Biochemist: The target is A-type ATP synthase subunit E from a Candidatus Bathyarchaeota archaeon.

Target sequence: MSEELIEKILEQGRIEARRIIEEAEEEARRILEEAKVKARREVDEKIEAIKRGAEERATMIRHVAEVKARMAYRLRILEEKNKIIEEVFKAAYERLNKLTETDEYLGVLKELIIEAAVSIGGGQLKVIAPQHHEKAVKKLDFQRIAKAVEGETGNRTEFDVTFEPLKVSGGVIVETKDGRVMFDNTFEGRMKRLRSMLVKEIGSILFPKRRSV

Starting nanobody: QVQLQESGGGLEQAGDSLRLSCAASGLTFDFYSMGWFRQAPGKEREFVAYISSSGGRTYYTNSVKGRFTISRDNAKNTVYLQMNSLKPEDTAVYYCARAKPGLATVLEELYDYWGQGTQVTVSS

Backbone model:
Amino acid sequence: MSEELIEKILEQGRIEARRIIEEAEEEARRILEEAKVKARREVDEKIEAIKRGAEERATMIRHVAEVKARMAYRLRILEEKNKIIEEVFKAAYERLNKLTETDEYLGVLKELIIEAAVSIGGGQLKVIAPQHHEKAVKKLDFQRIAKAVEGETGNRTEFDVTFEPLKVSGGVIVETKDGRVMFDNTFEGRMKRLRSMLVKEIGSILFPKRRSV
Amino acid sequence: QVQLQESGGGLEQAGDSLRLSCAASGLTFDFYSMGWFRQAPGKEREFVAYISSSGGRTYYTNSVKGRFTISRDNAKNTVYLQMNSLKPEDTAVYYCARAKPGLATVLEELYDYWGQGTQVTVSS
Repeated sequence: MSEELIEKILEQGRIEARRIIEEAEEEARRILEEAKVKARREVDEKIEAIKRGAEERATMIRHVAEVKARMAYRLRILEEKNKIIEEVFKAAYERLNKLTETDEYLGVLKELIIEAAVSIGGGQLKVIAPQHHEKAVKKLDFQRIAKAVEGETGNRTEFDVTFEPLKVSGGVIVETKDGRVMFDNTFEGRMKRLRSMLVKEIGSILFPKRRSV
Repeated sequence: QVQLQESGGGLEQAGDSLRLSCAASGLTFDFYSMGWFRQAPGKEREFVAYISSSGGRTYYTNSVKGRFTISRDNAKNTVYLQMNSLKPEDTAVYYCARAKPGLATVLEELYDYWGQGTQVTVSS
């Protein structure tokens, strides 16, 4: 009886020990498998974050490069437009310089004096002309010019003519004798005024606005 | 759009000197003649000086002739009024103005654009 009972107790102990070990091994496998799944998810999330970060940086690099390229291109286009506009004015200036060497200049001078005097409103006026054009200016009929100004302004007009070493290619300055009102109708003055009006118009003719997308 | 901004005003004693500046915005400063005007308290605005677009011609009202000098720097888009030998009668708000195209004039109605003004006060 005692040996038989002892063997039964030992067998029951082995069965229970085996069950405990098997349950622990099964739980260990479950824990390990859960850790593998979690680790894989964490690695996949980190990989995706790295990819997104790299794509965002690459997009930003391309965007910055495009903005820089557009700015550089725009500056170069503006430079070339300004060069073409300057060439137009230079060509006009050269034609005006040649005009002063012709008989047609007398008609131009008459019109410039009338325009300036009318803009002032007539009266007691002084015409200031370049010294190098004295011969041309002295051929003008100032009585006829004065009558034209009187007709447009309603004011009796008289001219005194003076010559100065003006640094201009042509045209005149007209002022009241007291100097209170002056009108600059030199070629240089007119080119500056026309430039202000014409740069915008020349630009829109030569470089029409780009259509949006 | 053209904007004009005066600066350099202040409180000075009679006999002192002061230089006003007028900065112009925009691309076409050197196309236009410029003028300085002033308005004393309770008085009408009056002409002080003009300068042609090139700077080659100037004109001054009699009360400032010989004491004030108008000048311009077209590279800096700036016109100046150098005021020497200041008198209490020079106390005013000083305005910078841009004349209509082609004109340089004492007539304020022929000026298109005006600054906000700068105060100059001259004490005895």

Structural biologist: All structures and binding changes here are computed predictions, not measurements.

Biochemist: Numbering sequentially along each chain, what happens when the nanobody's phenylalanine 31 goes to leucine and threonine 105 to serine?

Structural biologist: The pair is predicted to be neutral, so the starting design remains the parent. In CDR1, Leu31 keeps contact with the target's Lys192 but loses Arg195. In CDR3, Ser105 meets the target's Val181 as threonine does.

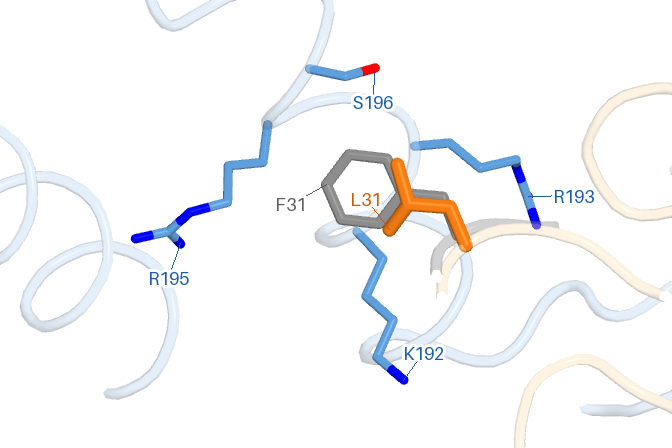
Phenylalanine 31 to leucine near target Lys192 and Arg195, with the old side chain gray, the new orange and target residues blue. Dashes in these pictures mark polar contacts in a single prediction; the discussion ignores those that don't recur across predictions.

Biochemist: Tyrosine 59 to arginine, with threonine 105 to leucine?

Structural biologist: Predicted binding is much weaker. The parent's Tyr59, in CDR2, rests against the target's Gly179 and Arg180. Charge repulsion there or crowding at 105 could matter, but the variant cannot be placed reliably.

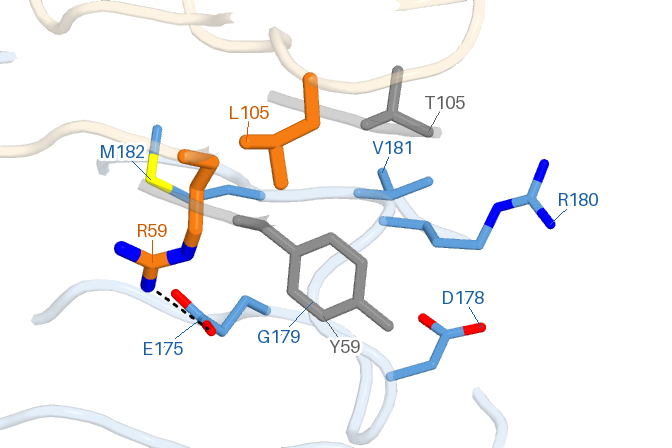
Tyrosine 59 to arginine and threonine 105 to leucine, with target Gly179, Arg180 and Val181.

Biochemist: Aspartate 30 to alanine, plus tyrosine 59 to glutamine?

Structural biologist: This is expected to be a far weaker binder. Ala30 loses a faint contact with the target's Lys192, and Gln59 only grazes its Asp178 and Gly179. The nanobody's Arg57 also loses its salt bridge to target Glu164, and Ala104 its packing against target Met182. The ring may steady this region, though neither substitution is isolated.

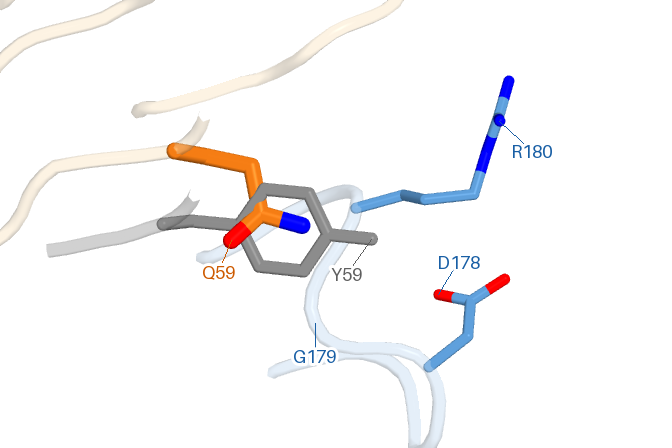
Tyrosine 59 to glutamine beside target Asp178, Gly179 and Arg180.

Biochemist: What about aspartate 30 to glutamine and leucine 107 to tyrosine?

Structural biologist: They are predicted to be harmless, but the parent stays. Gln30 still brushes the target's Lys192, and Tyr107 in CDR3 replaces leucine against its Val181. Thr105 gains a hydrogen bond to the target's Arg180 backbone, without net benefit.

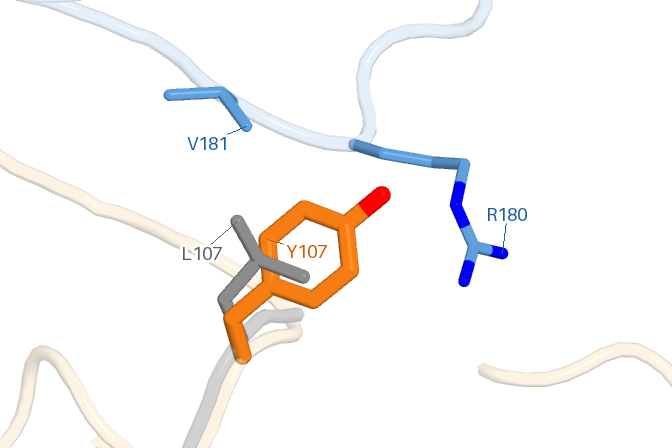
Leucine 107 to tyrosine near target Arg180 and Val181.

Biochemist: Phenylalanine 31 to leucine, with glycine 102 to alanine?

Structural biologist: The modelled interaction gets stronger, making this the parent. Leu31 again keeps only the target's Lys192. In CDR3, Ala102 preserves glycine's backbone hydrogen bond with target Asp184 and adds contacts with Phe183 and Arg193. Its methyl group may fill a small gap, although neither substitution is tested alone.

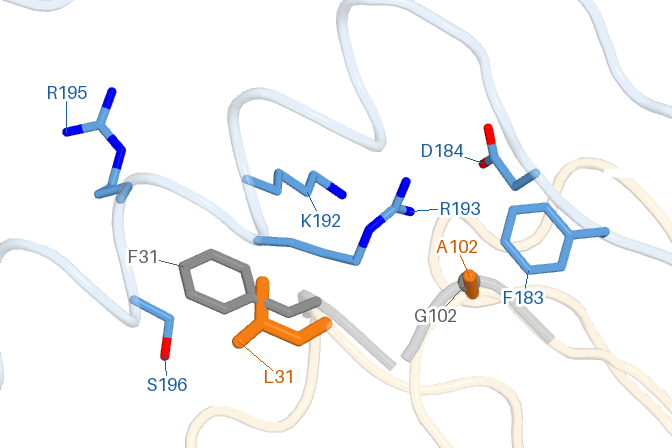
Glycine 102 to alanine and phenylalanine 31 to leucine, with target Phe183, Asp184, Lys192 and Arg193.

Biochemist: Arginine 57 to methionine?

Structural biologist: That is predicted to be strongly deleterious. This CDR2 position trades its salt bridge with the target's Glu164 for contact with Met182. Nonpolar packing apparently cannot replace the charge pairing.

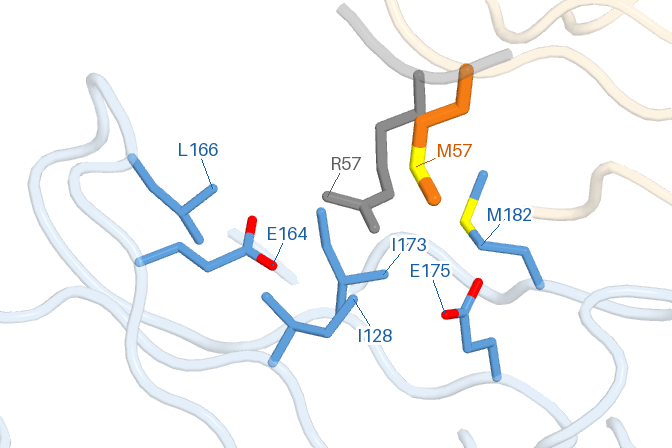
Arginine 57 to methionine near target Glu164 and Met182.

Biochemist: And leucine 31 to asparagine?

Structural biologist: Predicted binding is about the same, so Leu31 stays. Asn31 still lies against the target's Lys192 and adds a hydrogen bond to its backbone, which may merely repay the cost of shedding water.

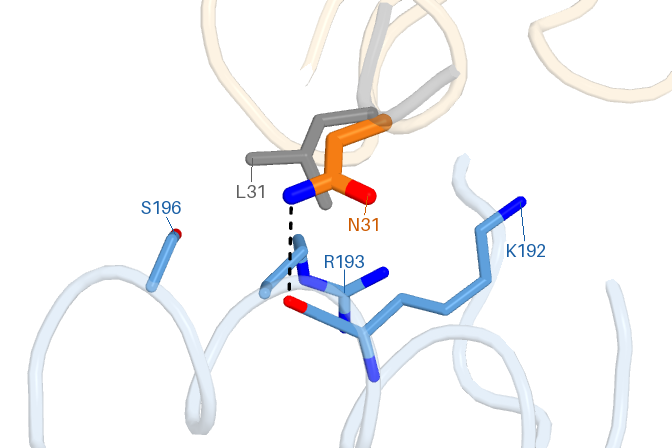
Leucine 31 to asparagine beside target Lys192.

Biochemist: Leucine 31 and threonine 105, both to isoleucine?

Structural biologist: The modelled interaction gets much weaker. No dependable arrangement emerges, so contacts cannot explain it. Since position 31 accepts varied side chains, I suspect extra bulk at 105, beside the target's Val181.

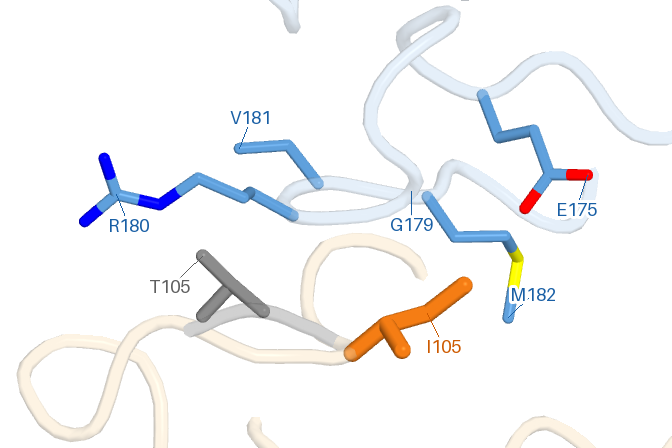
Threonine 105 to isoleucine near target Arg180 and Val181.

Biochemist: What does leucine 103 to phenylalanine do?

Structural biologist: It is predicted to be beneficial and is carried forward. Leucine in this CDR3 position touches the target's Phe183, while phenylalanine also reaches Ser119 and Val181. The broader ring probably covers this largely nonpolar patch more fully.

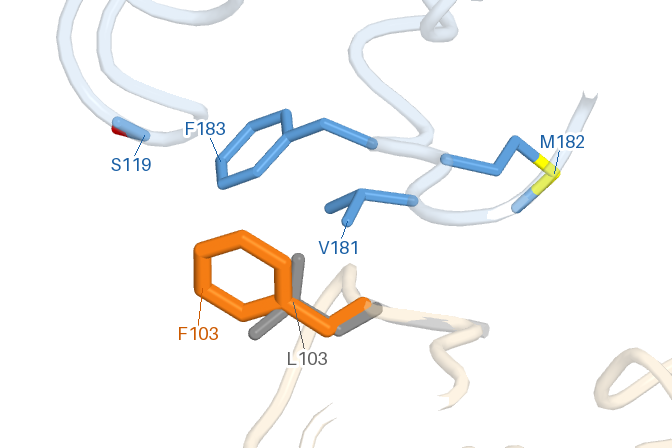
Leucine 103 to phenylalanine with target Ser119, Val181 and Phe183.

Biochemist: Alanine 104 to isoleucine, together with valine 106 to tryptophan?

Structural biologist: The pair is predicted to be very harmful. Both CDR3 positions keep their backbone hydrogen bonds, to target Met182 and Arg180 respectively, but 104 stops packing against Met182. Despite new contacts elsewhere, the nanobody's Tyr50 loses its hydrogen bond to the target's Gly179 backbone, and Tyr59 leaves Gly179 and Arg180. The added bulk may displace CDR2.

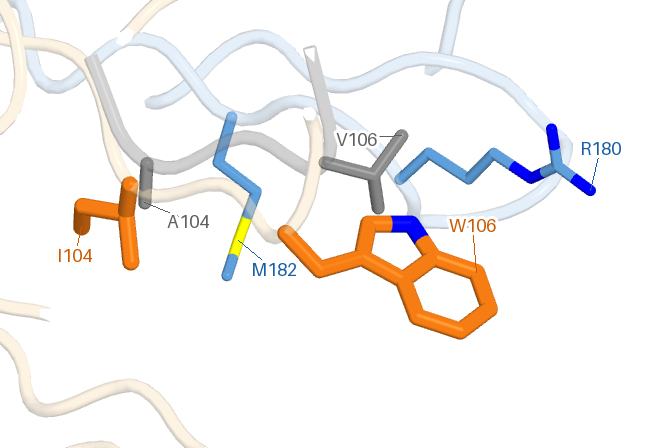
Alanine 104 to isoleucine and valine 106 to tryptophan, beside target Met182 and Arg180.

Biochemist: Valine 106 to serine?

Structural biologist: Predicted binding is far weaker, and the binding geometry becomes uncertain. Serine could make the same backbone bond, so I infer that valine's nonpolar contact with the target's Arg180, or its preference for an extended backbone, matters.

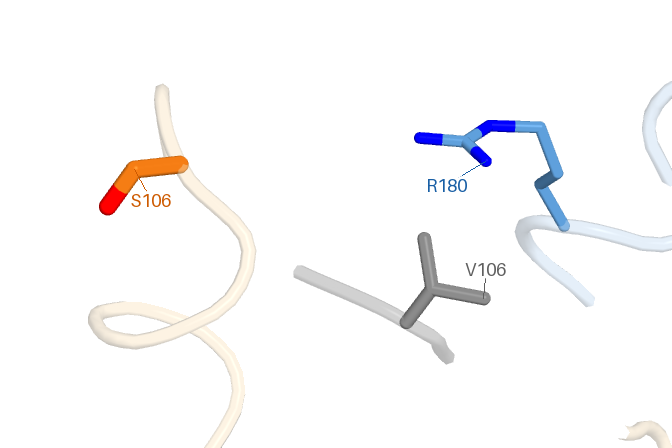
Valine 106 to serine near target Arg180, with the variant overlaid on the parent's pose.

Biochemist: Aspartate 30 to glutamine, with threonine 105 to phenylalanine?

Structural biologist: This is expected to be a much weaker binder, with no trustworthy placement. The parent's Asp30 bonds to target Lys192 through its backbone, which glutamine could also do. Gln30 is tolerated in an earlier pairing, so crowding at 105 is plausible but unproven.

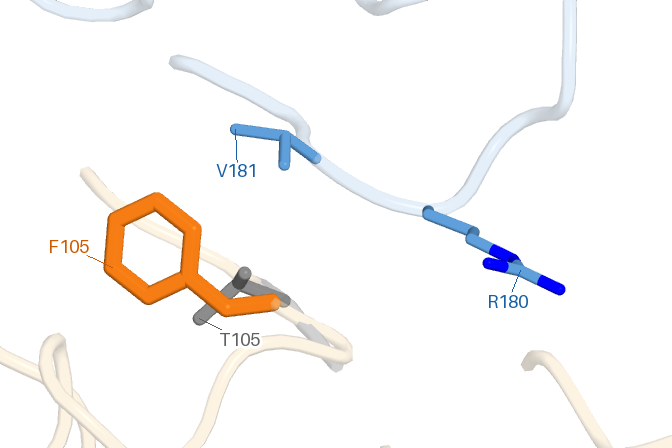
Threonine 105 to phenylalanine beside target Arg180 and Val181.

Biochemist: How about phenylalanine 103 to tyrosine?

Structural biologist: It is predicted to be neutral, and Phe103 stays. Tyrosine keeps the same target contacts and adds a hydrogen bond to the Ser119 backbone, suggesting that the ring does the useful work.

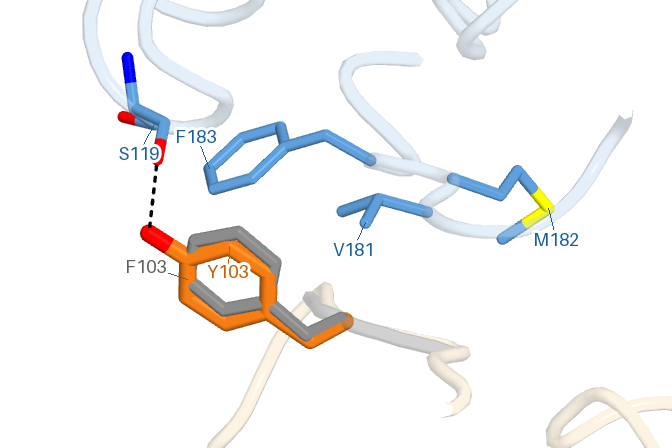
Phenylalanine 103 to tyrosine with target Ser119, Val181 and Phe183.

Biochemist: Arginine 57 to leucine?

Structural biologist: The modelled interaction gets weaker. Leucine gives up the salt bridge to the target's Glu164 and only skims its Met182. As with methionine, the missing charge seems responsible.

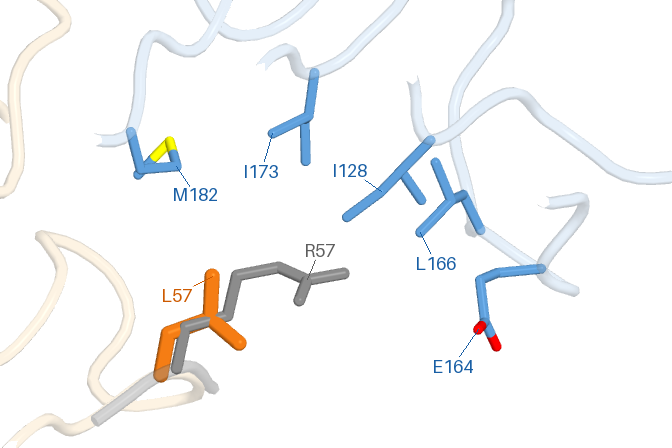
Arginine 57 to leucine near target Glu164 and Met182.

Biochemist: Phenylalanine 103 to aspartate?

Structural biologist: That is predicted to be severely deleterious, leaving no reliable complex to inspect. A short, charged side chain presumably suits the target's Val181 and Phe183 poorly.

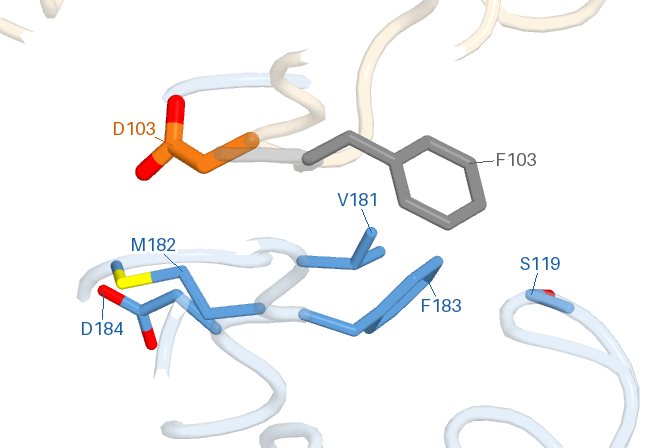
Phenylalanine 103 to aspartate with target Ser119, Val181 and Phe183.

Biochemist: Tyrosine 50 to proline, plus arginine 57 to leucine?

Structural biologist: Predicted binding is much weaker. Leu57 meets the target's Met182 instead of Glu164, and Pro50 in CDR2 loses the hydrogen bond to its Gly179. Phe103 gains contact with target Ile120 without compensating. The drop exceeds that for Leu57 alone, suggesting a further cost from the lost bond or a distorted backbone.

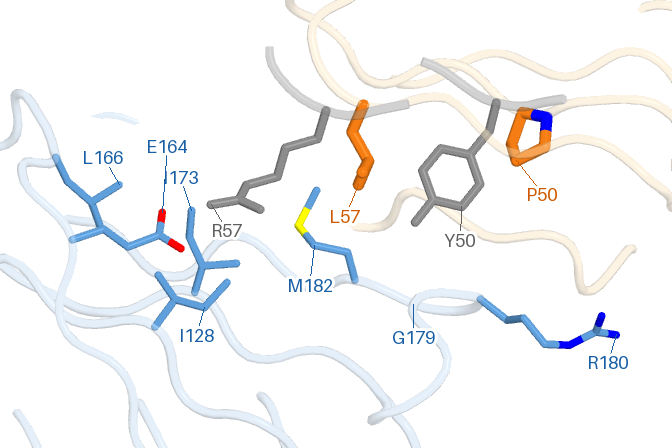
Tyrosine 50 to proline and arginine 57 to leucine, with target Gly179, Glu164 and Met182.

Biochemist: Which design is best overall?

Structural biologist: The one carrying Leu31, Ala102 and Phe103. It is expected to be a much stronger binder than the start, with a confidently modelled interface.

Final sequence: QVQLQESGGGLEQAGDSLRLSCAASGLTFDLYSMGWFRQAPGKEREFVAYISSSGGRTYYTNSVKGRFTISRDNAKNTVYLQMNSLKPEDTAVYYCARAKPAFATVLEELYDYWGQGTQVTVSS

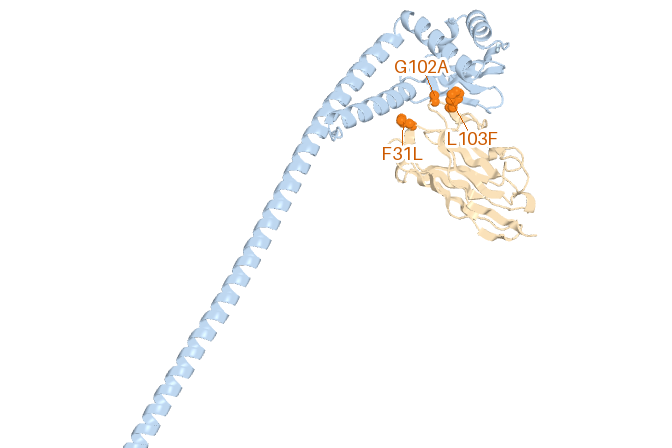
The final complex, with the target pale blue, the nanobody pale orange and side chains differing from the start as orange spheres.

Biochemist: So what does this target want from a binder?

Structural biologist: The predictions favor a CDR3 running alongside the target's 180 to 184 segment, with backbone hydrogen bonds from nanobody positions 102, 104 and 106. The favored side chains are alanine at 102 and 104, an aromatic ring at 103, threonine or serine at 105, and valine at 106. In CDR2, they favor Arg57 paired with the target's Glu164, and tyrosines at 50 and 59 against its loop around Gly179. Nanobody positions 30, 31 and 107 look more permissive.

Avoid nonpolar replacements at 57, aspartate at 103 and serine at 106. Extra bulk at 104 to 106 and replacing either tyrosine also look unfavorable, though that evidence comes from paired substitutions.